# A minibinder on the edge of a Chloroflexus dehydrogenase

The target is a short-chain dehydrogenase/reductase from Chloroflexus, possibly one domain of it, and the starting design is a 93-residue minibinder.

Target sequence: MFDLSNRTAIVTGAGRGIGRAIAAALVAHGARVALFDRDPTLLTDATETLGAITLSIVVDVADATNVQAAIETVIEQWGRIDILVNNAAILSTKPFLELTPSEWEQTLAVNLNALYYTCRAVVPTMIATGYGRLITIASVAGKRGGGILGNAAYSAAKAGTIGLTKALARELAPYGITANAICPGPVETPLLASMTAEQRTRAQRLIPLGRFAHPTEVAAAVVFLASAEAAFITGETLDVDGGITMD

Starting design: ETANEEAAEIYKAIEKKYPDVSMAVDHKNPKEEVILKFTSASSKSADFTPESVRDILRKELGADAEIKDGKVIVRYKGFNFSIKVRNLANESR

Backbone model:
């Protein structure tokens, strides 16, 4: 069940955290996985345990020509792209009046515009094969207007990814391509390591299940949405948030 | 044990002149020879060639770099690299 043998996948932001867990889960289900990350040192750490079925690619997803080059490398290596997981993101945390135009623009470039670049680059190959899974890691911040750490820029970008997912789902459905988003709540990652014990306790009280998610719990949802079994699910926004949103 | 820092230094030296470049790392046998693939899709990088890469690595890193069979063969800080260079802007696509 949820066999991904002979599928090829791309995971952005795959050097650590949720992206690394997603890449590992896809490999465990039989996929070949290209790990995209801006930081070359993070990719090396992530891929030592995943083995030869993976390809590590240093790429800035906010740069359209950089993305084009990276995607072409995957096509040259494996001849197809079946699964795209848009996970790369940067966090923005400043209060609205301290948020600069530069930080706003950078947040949107990575967290929203990059989805356009990666999706535009992979969709032609998915149309050609008749199989495609576009999966976006959004956030509860995109639904709620803020999360534990994310600010107005982060929330706006993540809400935009939900809108983009729905548009792609509608337009690409005739080609056998599905597009879905996952909205995680707080997840145990290095990003959250800076929280004080008090901040952590307050955040956990907002979660009906009383804890943060493990990255593998988000990864499990990705494997399901990537599978052939999910062929009738498109344009969906799945909360993996321990009950924070309930929509 | 692996050449991770050295590969990152190679990437940063090349990216300085070709900021649109991506680098793929082949995980096949990192202890003997690290295989790197640099790809550019920018029309602004028409001069992105094995020769340009060799010259950058010699100048910026002081690396022992030579072209052999269309690849850049590099010895740097005790590690061996084989670098493939692909310039999509110069292809008919």
């Amino acid at each position: 069940m949820f066999d991904l043998s002979n599928r090829t996948a791309i995971v952005t932001g795959a050097g650590r955290g949720i992206g690394r867990a997603i890449a590992a889960a896809l490999v465990a289900h039989g996929a070949r996985v290209a790990l995209f990350d801006r930081d070359p040192t993070l990719l090396t750490d992530a891929t030592e345990t995943l083995g030869a079925i993976t390809l590590s690619i240093v790429v800035d997803v906010a740069d359209a020509t950089n993305v084009q080059a990276a995607i072409e490398t995957v096509i040259e290596q494996w001849g197809r792209i079946d699964i795209l997981v848009n996970n790369a993101a940067i966090l923005s945390t400043k209060p609205f009046l301290e948020l600069t135009p530069s930080e706003w623009e950078q947040t949107l470039a990575v967290n929203l515009n990059a989805l356009y670049y990666t999706c535009r680059a992979v969709v032609p190959t998915m149309i050609a094969t008749g199989y495609g899974r576009l999966i976006t890691i959004a956030s509860v911040a995109g639904k709620r207007g803020g999360g534990i750490l994310g600010n107005a820029a982060y929330s706006a970008a993540k809400a935009g990814t939900i809108g983009l997912t729905k548009a792609l789902a509608r337009e690409l459905a005739p080609y056998g391509i599905t597009a879905n988003a996952i909205c995680p709540g707080p997840v145990e990652t290095p990003l959250l390591a800076s929280m004080t014990a008090e901040q952590r306790t307050r955040a956990q009280r907002l979660i009906p299940l009383g804890r943060f998610a493990h990255p593998t719990e988000v990864a499990a949802a990705v494997v399901f949405l990537a599978s052939a079994e999910a062929a009738f699910i498109t344009g969906e926004t799945l909360d993996v948030d321990g009950g924070i949103t309930m929509d | 044990e692996t050449a991770n820092e050295e590969a990152a230094e190679i990437y940063k030296a090349i990216e300085k002149k070709y900021p649109d470049v991506s680098m793929a790392v082949d995980h096949k046998n990192p202890k003997e020879e690290v295989i790197l693939k640099f790809t550019s899709a920018s029309s602004k990088s028409a001069d992105f060639t094995p020769e340009s890469v060799r010259d950058i690595l010699r100048k910026e890193l002081g690396a022992d770099a030579e072209i052999k069979d269309g690849k850049v063969i590099v010895r740097y800080k005790g590690f061996n690299f084989s670098i493939k260079v692909r310039n999509l802007a110069n292809e008919s696509r």

The binder's first strand pairs with a target strand, with backbone hydrogen bonds from binder Met23 and Val25 to target Val58 and Ser56. On one side, the binder's first helix lies against target Pro40 and Thr44. On the other, its sheet faces the target helix running from Thr65 to Gln77, where binder Lys37 and Arg86 form salt bridges.

All structures here come from models, and every effect on binding is predicted from them, with nothing measured. Each variant is built on and compared with the parent, the best design up to that point.

## The paired strand and nearby loops

The first swap is binder alanine 24 to glutamate, at a strand position resting on target Leu55 and Ile57. The calculation strongly disfavors it and finds no reliable bound arrangement. A longer, charged side chain probably cannot fit against this greasy patch without giving up its water.

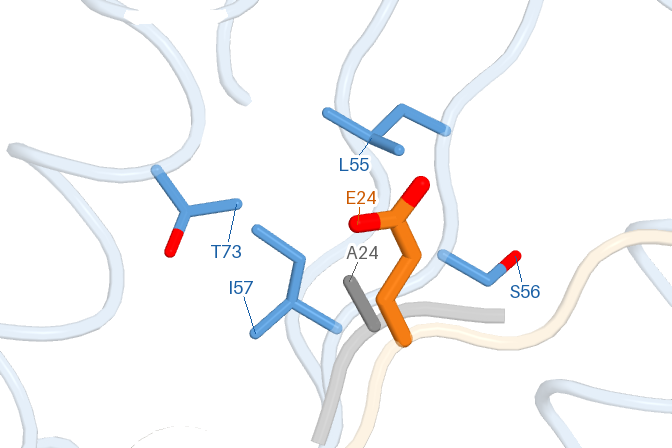
Alanine 24 to glutamate near target Leu55, Ser56, Ile57 and Thr73, with the old side chain gray, the new one orange and target residues blue. Throughout, dashed lines are the polar contacts of just the one model drawn; the description keeps to bonds found in a majority of the models.

Binder alanine 41 to valine alters a loop residue lying against target Gln68 and Ala69. This is expected to hurt. Valine keeps those neighbors and reaches target Thr65, but binder Ala24 loses touch with target Ile57. Extra bulk in the loop may shift the paired strand.

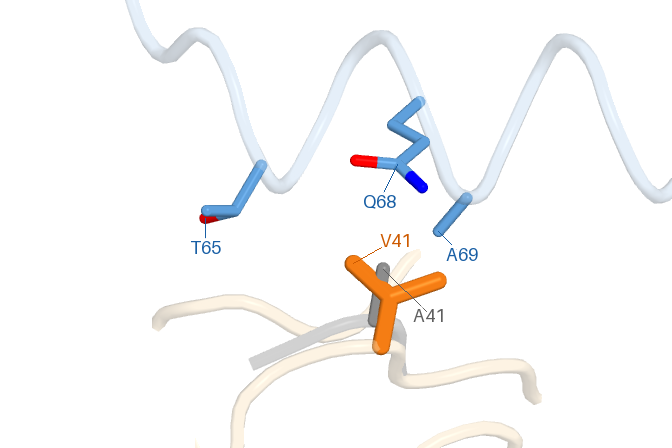
Alanine 41 to valine beside target Thr65, Gln68 and Ala69.

The next variant combines binder methionine 23 to phenylalanine with valine 25 to isoleucine. Both old residues pair with the target strand, and Met23 also leans on target Val58. The modelled interface deteriorates. The backbone bonds and Val58 contact survive, and binder Ser22 gains contact with target Ala69, so the contacts do not explain the decline.

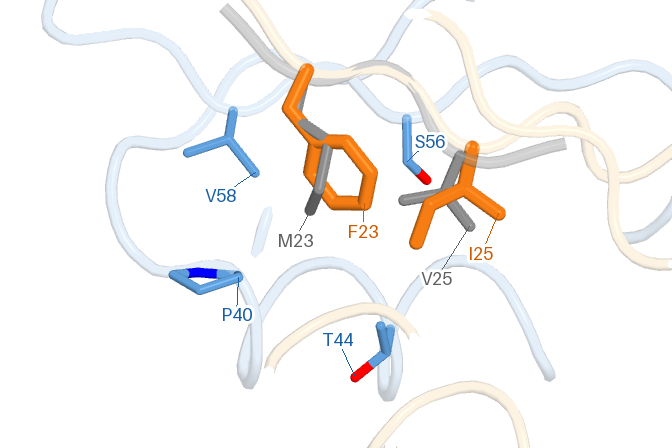
Methionine 23 to phenylalanine and valine 25 to isoleucine, with target Pro40, Thr44, Ser56 and Val58.

Binder alanine 41 to valine, next to target Gln68 and Ala69, returns with lysine 59 to serine, in the second helix and without a lasting target contact. The pair is disfavored by the calculation. Val41 again reaches target Thr65, as binder Asp20 now does, while Ser59 stays unengaged. Valine alone was already unfavorable, and serine does not rescue it.

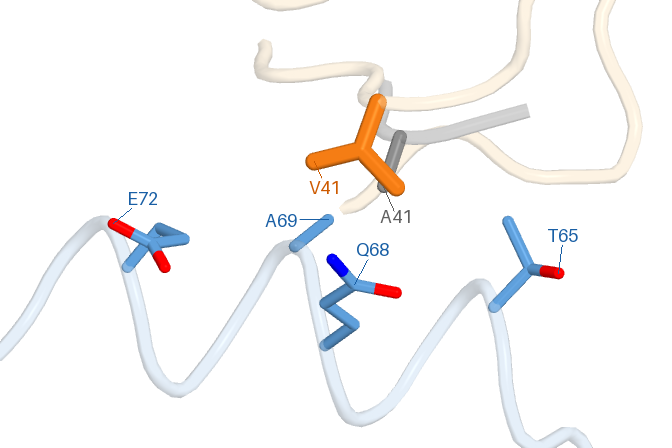
Alanine 41 to valine with target Thr65, Gln68, Ala69 and Glu72.

Binder proline 19 to isoleucine changes a loop residue just before the paired strand that has no steady hold on the target. The swap is expected to hurt. Isoleucine makes no lasting contact either, so the cause may be internal: proline's ring restricts the backbone and could help position the strand.

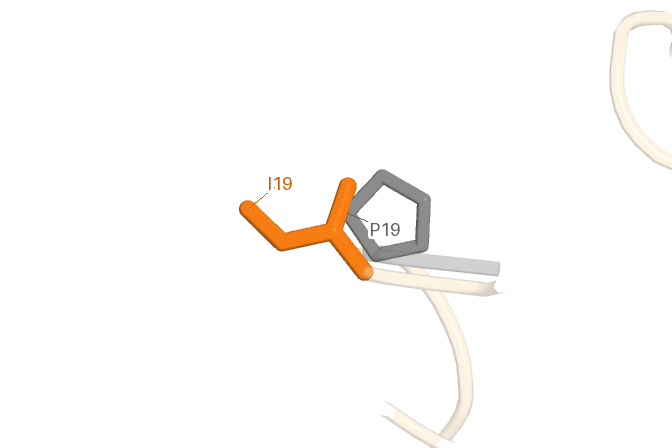
Proline 19 to isoleucine, with no target residue close enough to draw.

## The sheet and the target's flanking surfaces

Binder tyrosine 11 to methionine comes with threonine 39 to serine. Tyr11, in the first helix, rests on target Val58; Thr39, in the second strand, touches target Ala69 and hydrogen-bonds to Thr73. Together they worsen the modelled interface. Met11 still meets Val58, and Ser39 keeps the bond but loses Ala69. Contacts elsewhere come and go. Smaller side chains may fill the interface less well, though neither swap is isolated.

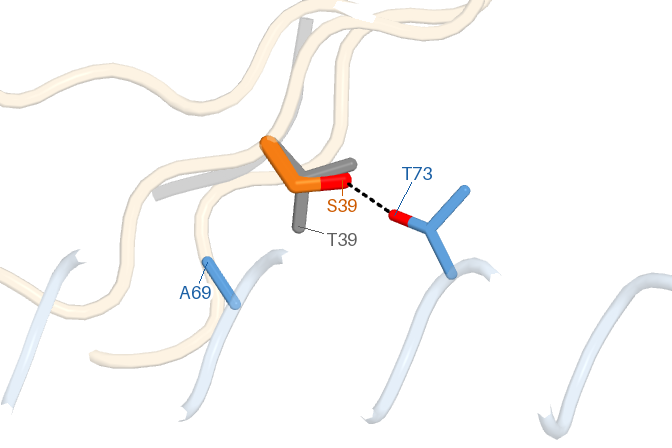
Threonine 39 to serine beside target Ala69 and Thr73.

Another variant takes binder serine 22 to asparagine and threonine 39 to tyrosine. Ser22, on the paired strand, only grazes target residues including Asn66, Ala69 and Ala70, while Thr39 meets target Ala69 and Thr73. The calculation heavily disfavors the combination, giving no dependable placement. The aromatic ring might crowd the target helix, or the amide might be buried without partners.

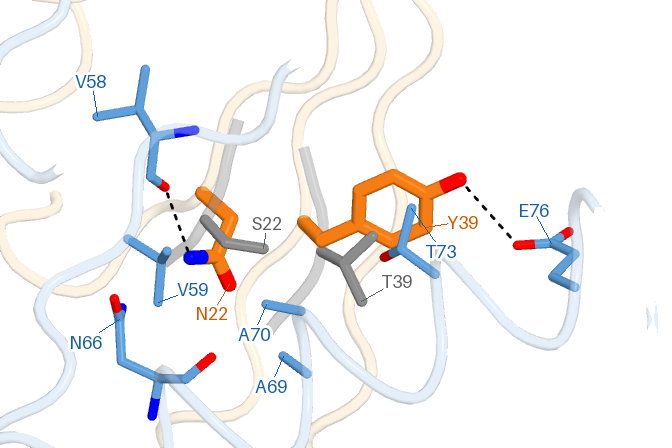
Serine 22 to asparagine and threonine 39 to tyrosine, facing target Val58, Val59, Asn66, Ala69, Ala70, Thr73 and Glu76.

Binder serine 22 to isoleucine changes the same lightly engaged position on its own. The modelled interface improves, and this variant becomes the parent. Ile22 nestles against target Val59, Asn66, Ala69 and Ala70, and binder Tyr11 gains target Pro40. A branched hydrocarbon, well suited to a strand, likely fills a largely nonpolar hollow that serine left open. The gain comes even though binder Thr39 loses its contacts and binder Val21 its backbone bond to target Asn66.

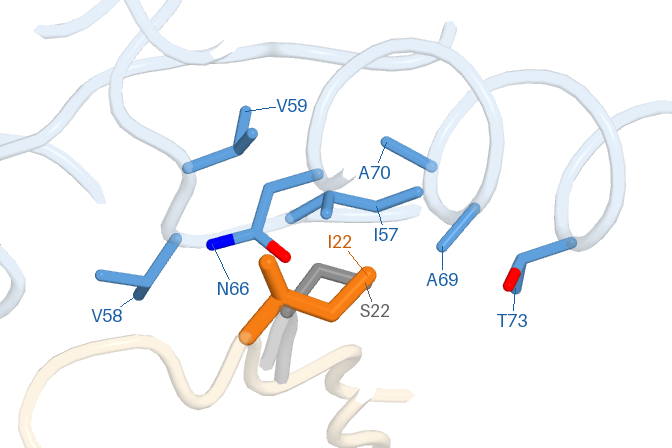
Serine 22 to isoleucine among target Ile57, Val58, Val59, Asn66, Ala69, Ala70 and Thr73.

## The first helix and its neighbors

On the Ile22 parent, binder lysine 12 to aspartate joins methionine 23 to phenylalanine. Lys12 brushes target Pro40 and Thr41; Met23 pairs with and leans on target Val58. The pair is expected to hurt badly, and no trustworthy complex emerges. Phe23 has now appeared in two disfavored variants, but never alone, and reversing the charge at 12 could also contribute.

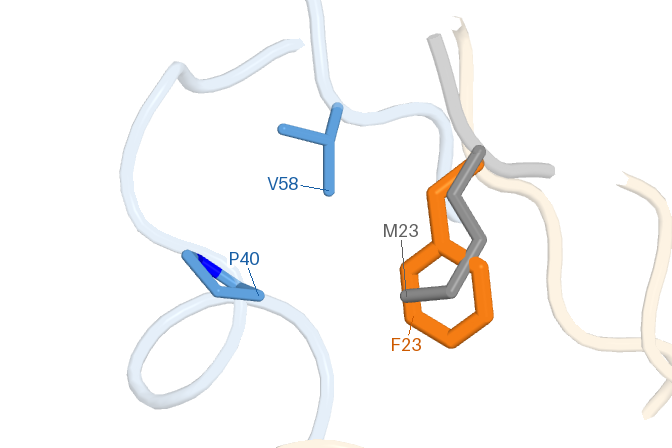
Methionine 23 to phenylalanine near target Pro40 and Val58.

Binder asparagine 4 to leucine is paired with alanine 41 to tyrosine. In this parent, Asn4 touches target Thr44 and hydrogen-bonds to its backbone and to Glu48, while Ala41 skims target Thr65 and Asn66. The calculation disfavors the variant. Leu4 spreads over target Thr44, Thr47 and Glu48 but loses the Glu48 bond, and Tyr41 meets Thr65. Bulk at 41 is again suspect, although leucine may share the cost.

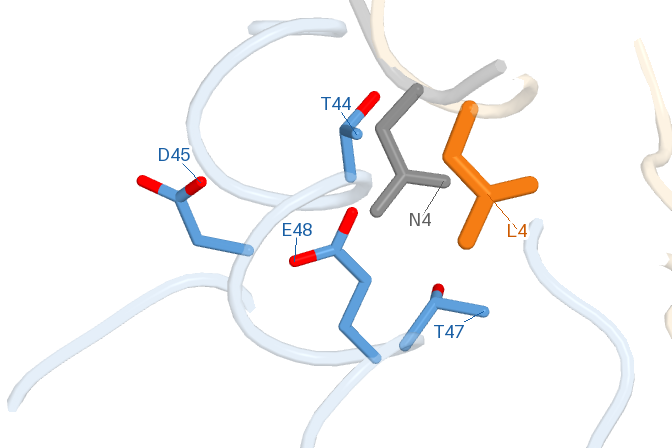
Asparagine 4 to leucine beside target Thr44, Asp45, Thr47 and Glu48.

Binder asparagine 4 to threonine, alone, replaces that same partner of target Thr44 and Glu48. Predicted binding is essentially unchanged, and the parent stays. Thr4 keeps the Glu48 bond and touches target Thr44 and Asp45, perhaps offsetting the lost bond to Thr44's backbone.

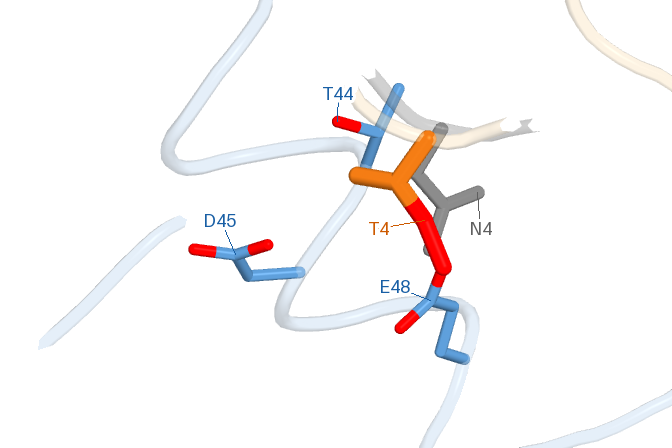
Asparagine 4 to threonine with target Thr44, Asp45 and Glu48.

Next, binder asparagine 4 to glutamine accompanies histidine 27 to asparagine. Asn4 bonds to target Thr44 and Glu48; His27, just past the paired strand, bonds to target Thr47 and Ser56. This combination is favored by the calculation, and both swaps pass into the new parent. Gln4 lies on target Thr44 and Thr47. Asn27 keeps the Ser56 bond and adds side-chain and backbone bonds with target Thr54, while binder Lys12 bonds to target Thr41. The extended strand pairing is a plausible cause, but the credit cannot be divided.

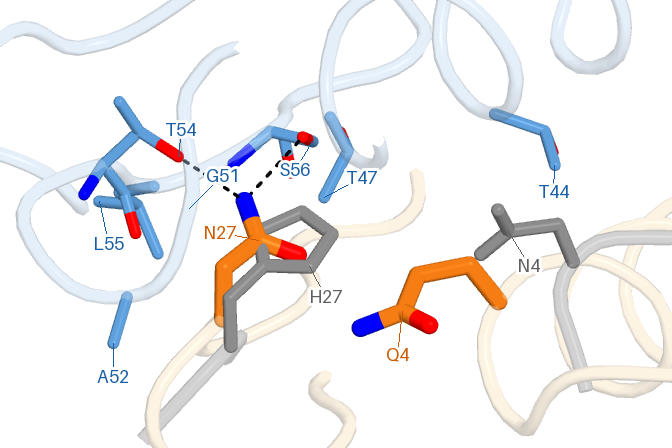
Histidine 27 to asparagine and asparagine 4 to glutamine, with target Thr44, Thr47, Thr54, Leu55 and Ser56.

Binder glutamine 4 to valine, at the Thr44 and Thr47 contact, comes with lysine 37 to tyrosine, replacing a salt bridge partner of target Glu76. The modelled interface holds about level, so neither is kept. Val4 touches target Thr44, Thr47 and Glu48, and Tyr37 bonds to target Gln77. Binder Asn27 loses its backbone pairing with target Thr54, so gains and losses may cancel.

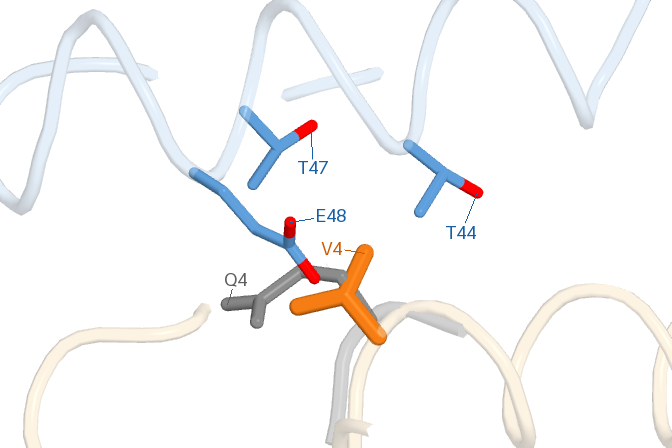
Glutamine 4 to valine against target Thr44, Thr47 and Glu48.

Binder threonine 2 to glutamate and lysine 12 to tryptophan replace residues that hydrogen-bond to target Glu48 and Thr41, respectively. The two together are expected to hurt. Glu2 makes no lasting contact, and Trp12 rests on target Pro40 without the Thr41 bond. Repulsion from Glu48 or the loss of either bond could be responsible.

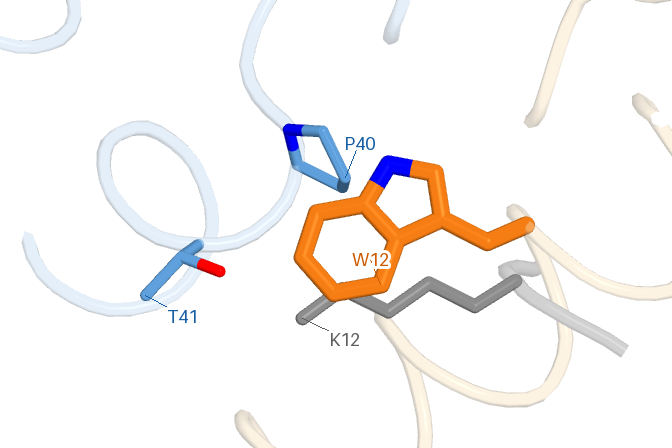
Lysine 12 to tryptophan near target Pro40 and Thr41.

Binder alanine 8 to glutamate lengthens a helix residue that touches only target Pro40. The calculation favors it, and it is carried forward. Glu8 keeps Pro40, lies along target Thr41 and hydrogen-bonds to Thr41 and Thr44. Across the interface, binder Arg86 regains a salt bridge with target Glu72. Glutamate probably suits this spot because threonine hydroxyls can satisfy its carboxylate, unlike the hydrocarbons facing position 24.

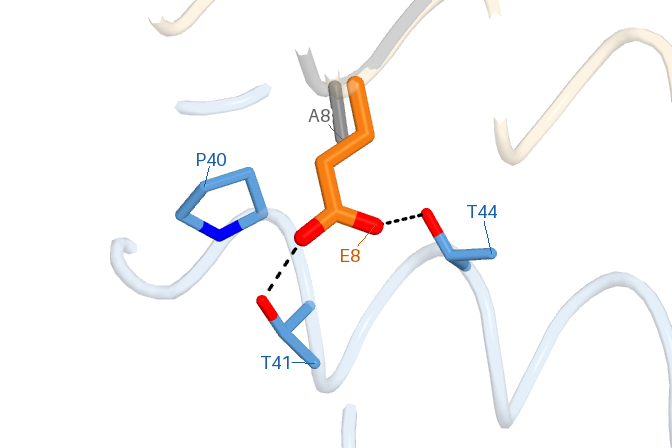
Alanine 8 to glutamate with target Pro40, Thr41 and Thr44.

## The complex as a whole

The best design carries Gln4, Glu8, Ile22 and Asn27. The calculation favors it by a wide margin over the start and models its interface with confidence.

Final design: ETAQEEAEEIYKAIEKKYPDVIMAVDNKNPKEEVILKFTSASSKSADFTPESVRDILRKELGADAEIKDGKVIVRYKGFNFSIKVRNLANESR

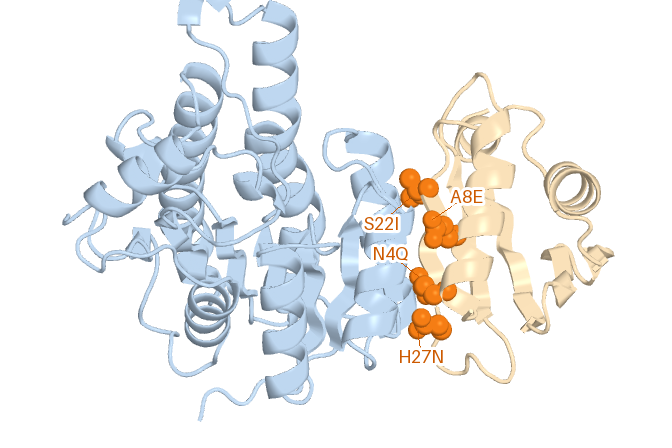
The final complex, with the target pale blue, the binder pale orange and side chains that differ from the start as orange spheres.

The predictions favor a binder strand paired along target Thr54 to Val58, with a branched hydrophobic residue at binder position 22 filling the hollow by target Val59, Ala69 and Ala70. They also favor polar partners for the target's threonines: glutamate at binder position 8 for Thr41 and Thr44, and asparagine at 27 for Thr54, tested only alongside Gln4. Position 4 appears fairly tolerant. Binder Lys37 and Arg86 complement target Glu76 and Glu72, though the Lys37 bridge may be replaceable.

The calculations argue for keeping binder Pro19 and small residues at 24 and 41, and especially against glutamate beside target Leu55 and Ile57. Aromatics at binder positions 12, 23 and 39 and acids at 2 and 12 also merit caution, although each appeared only in combination with another swap.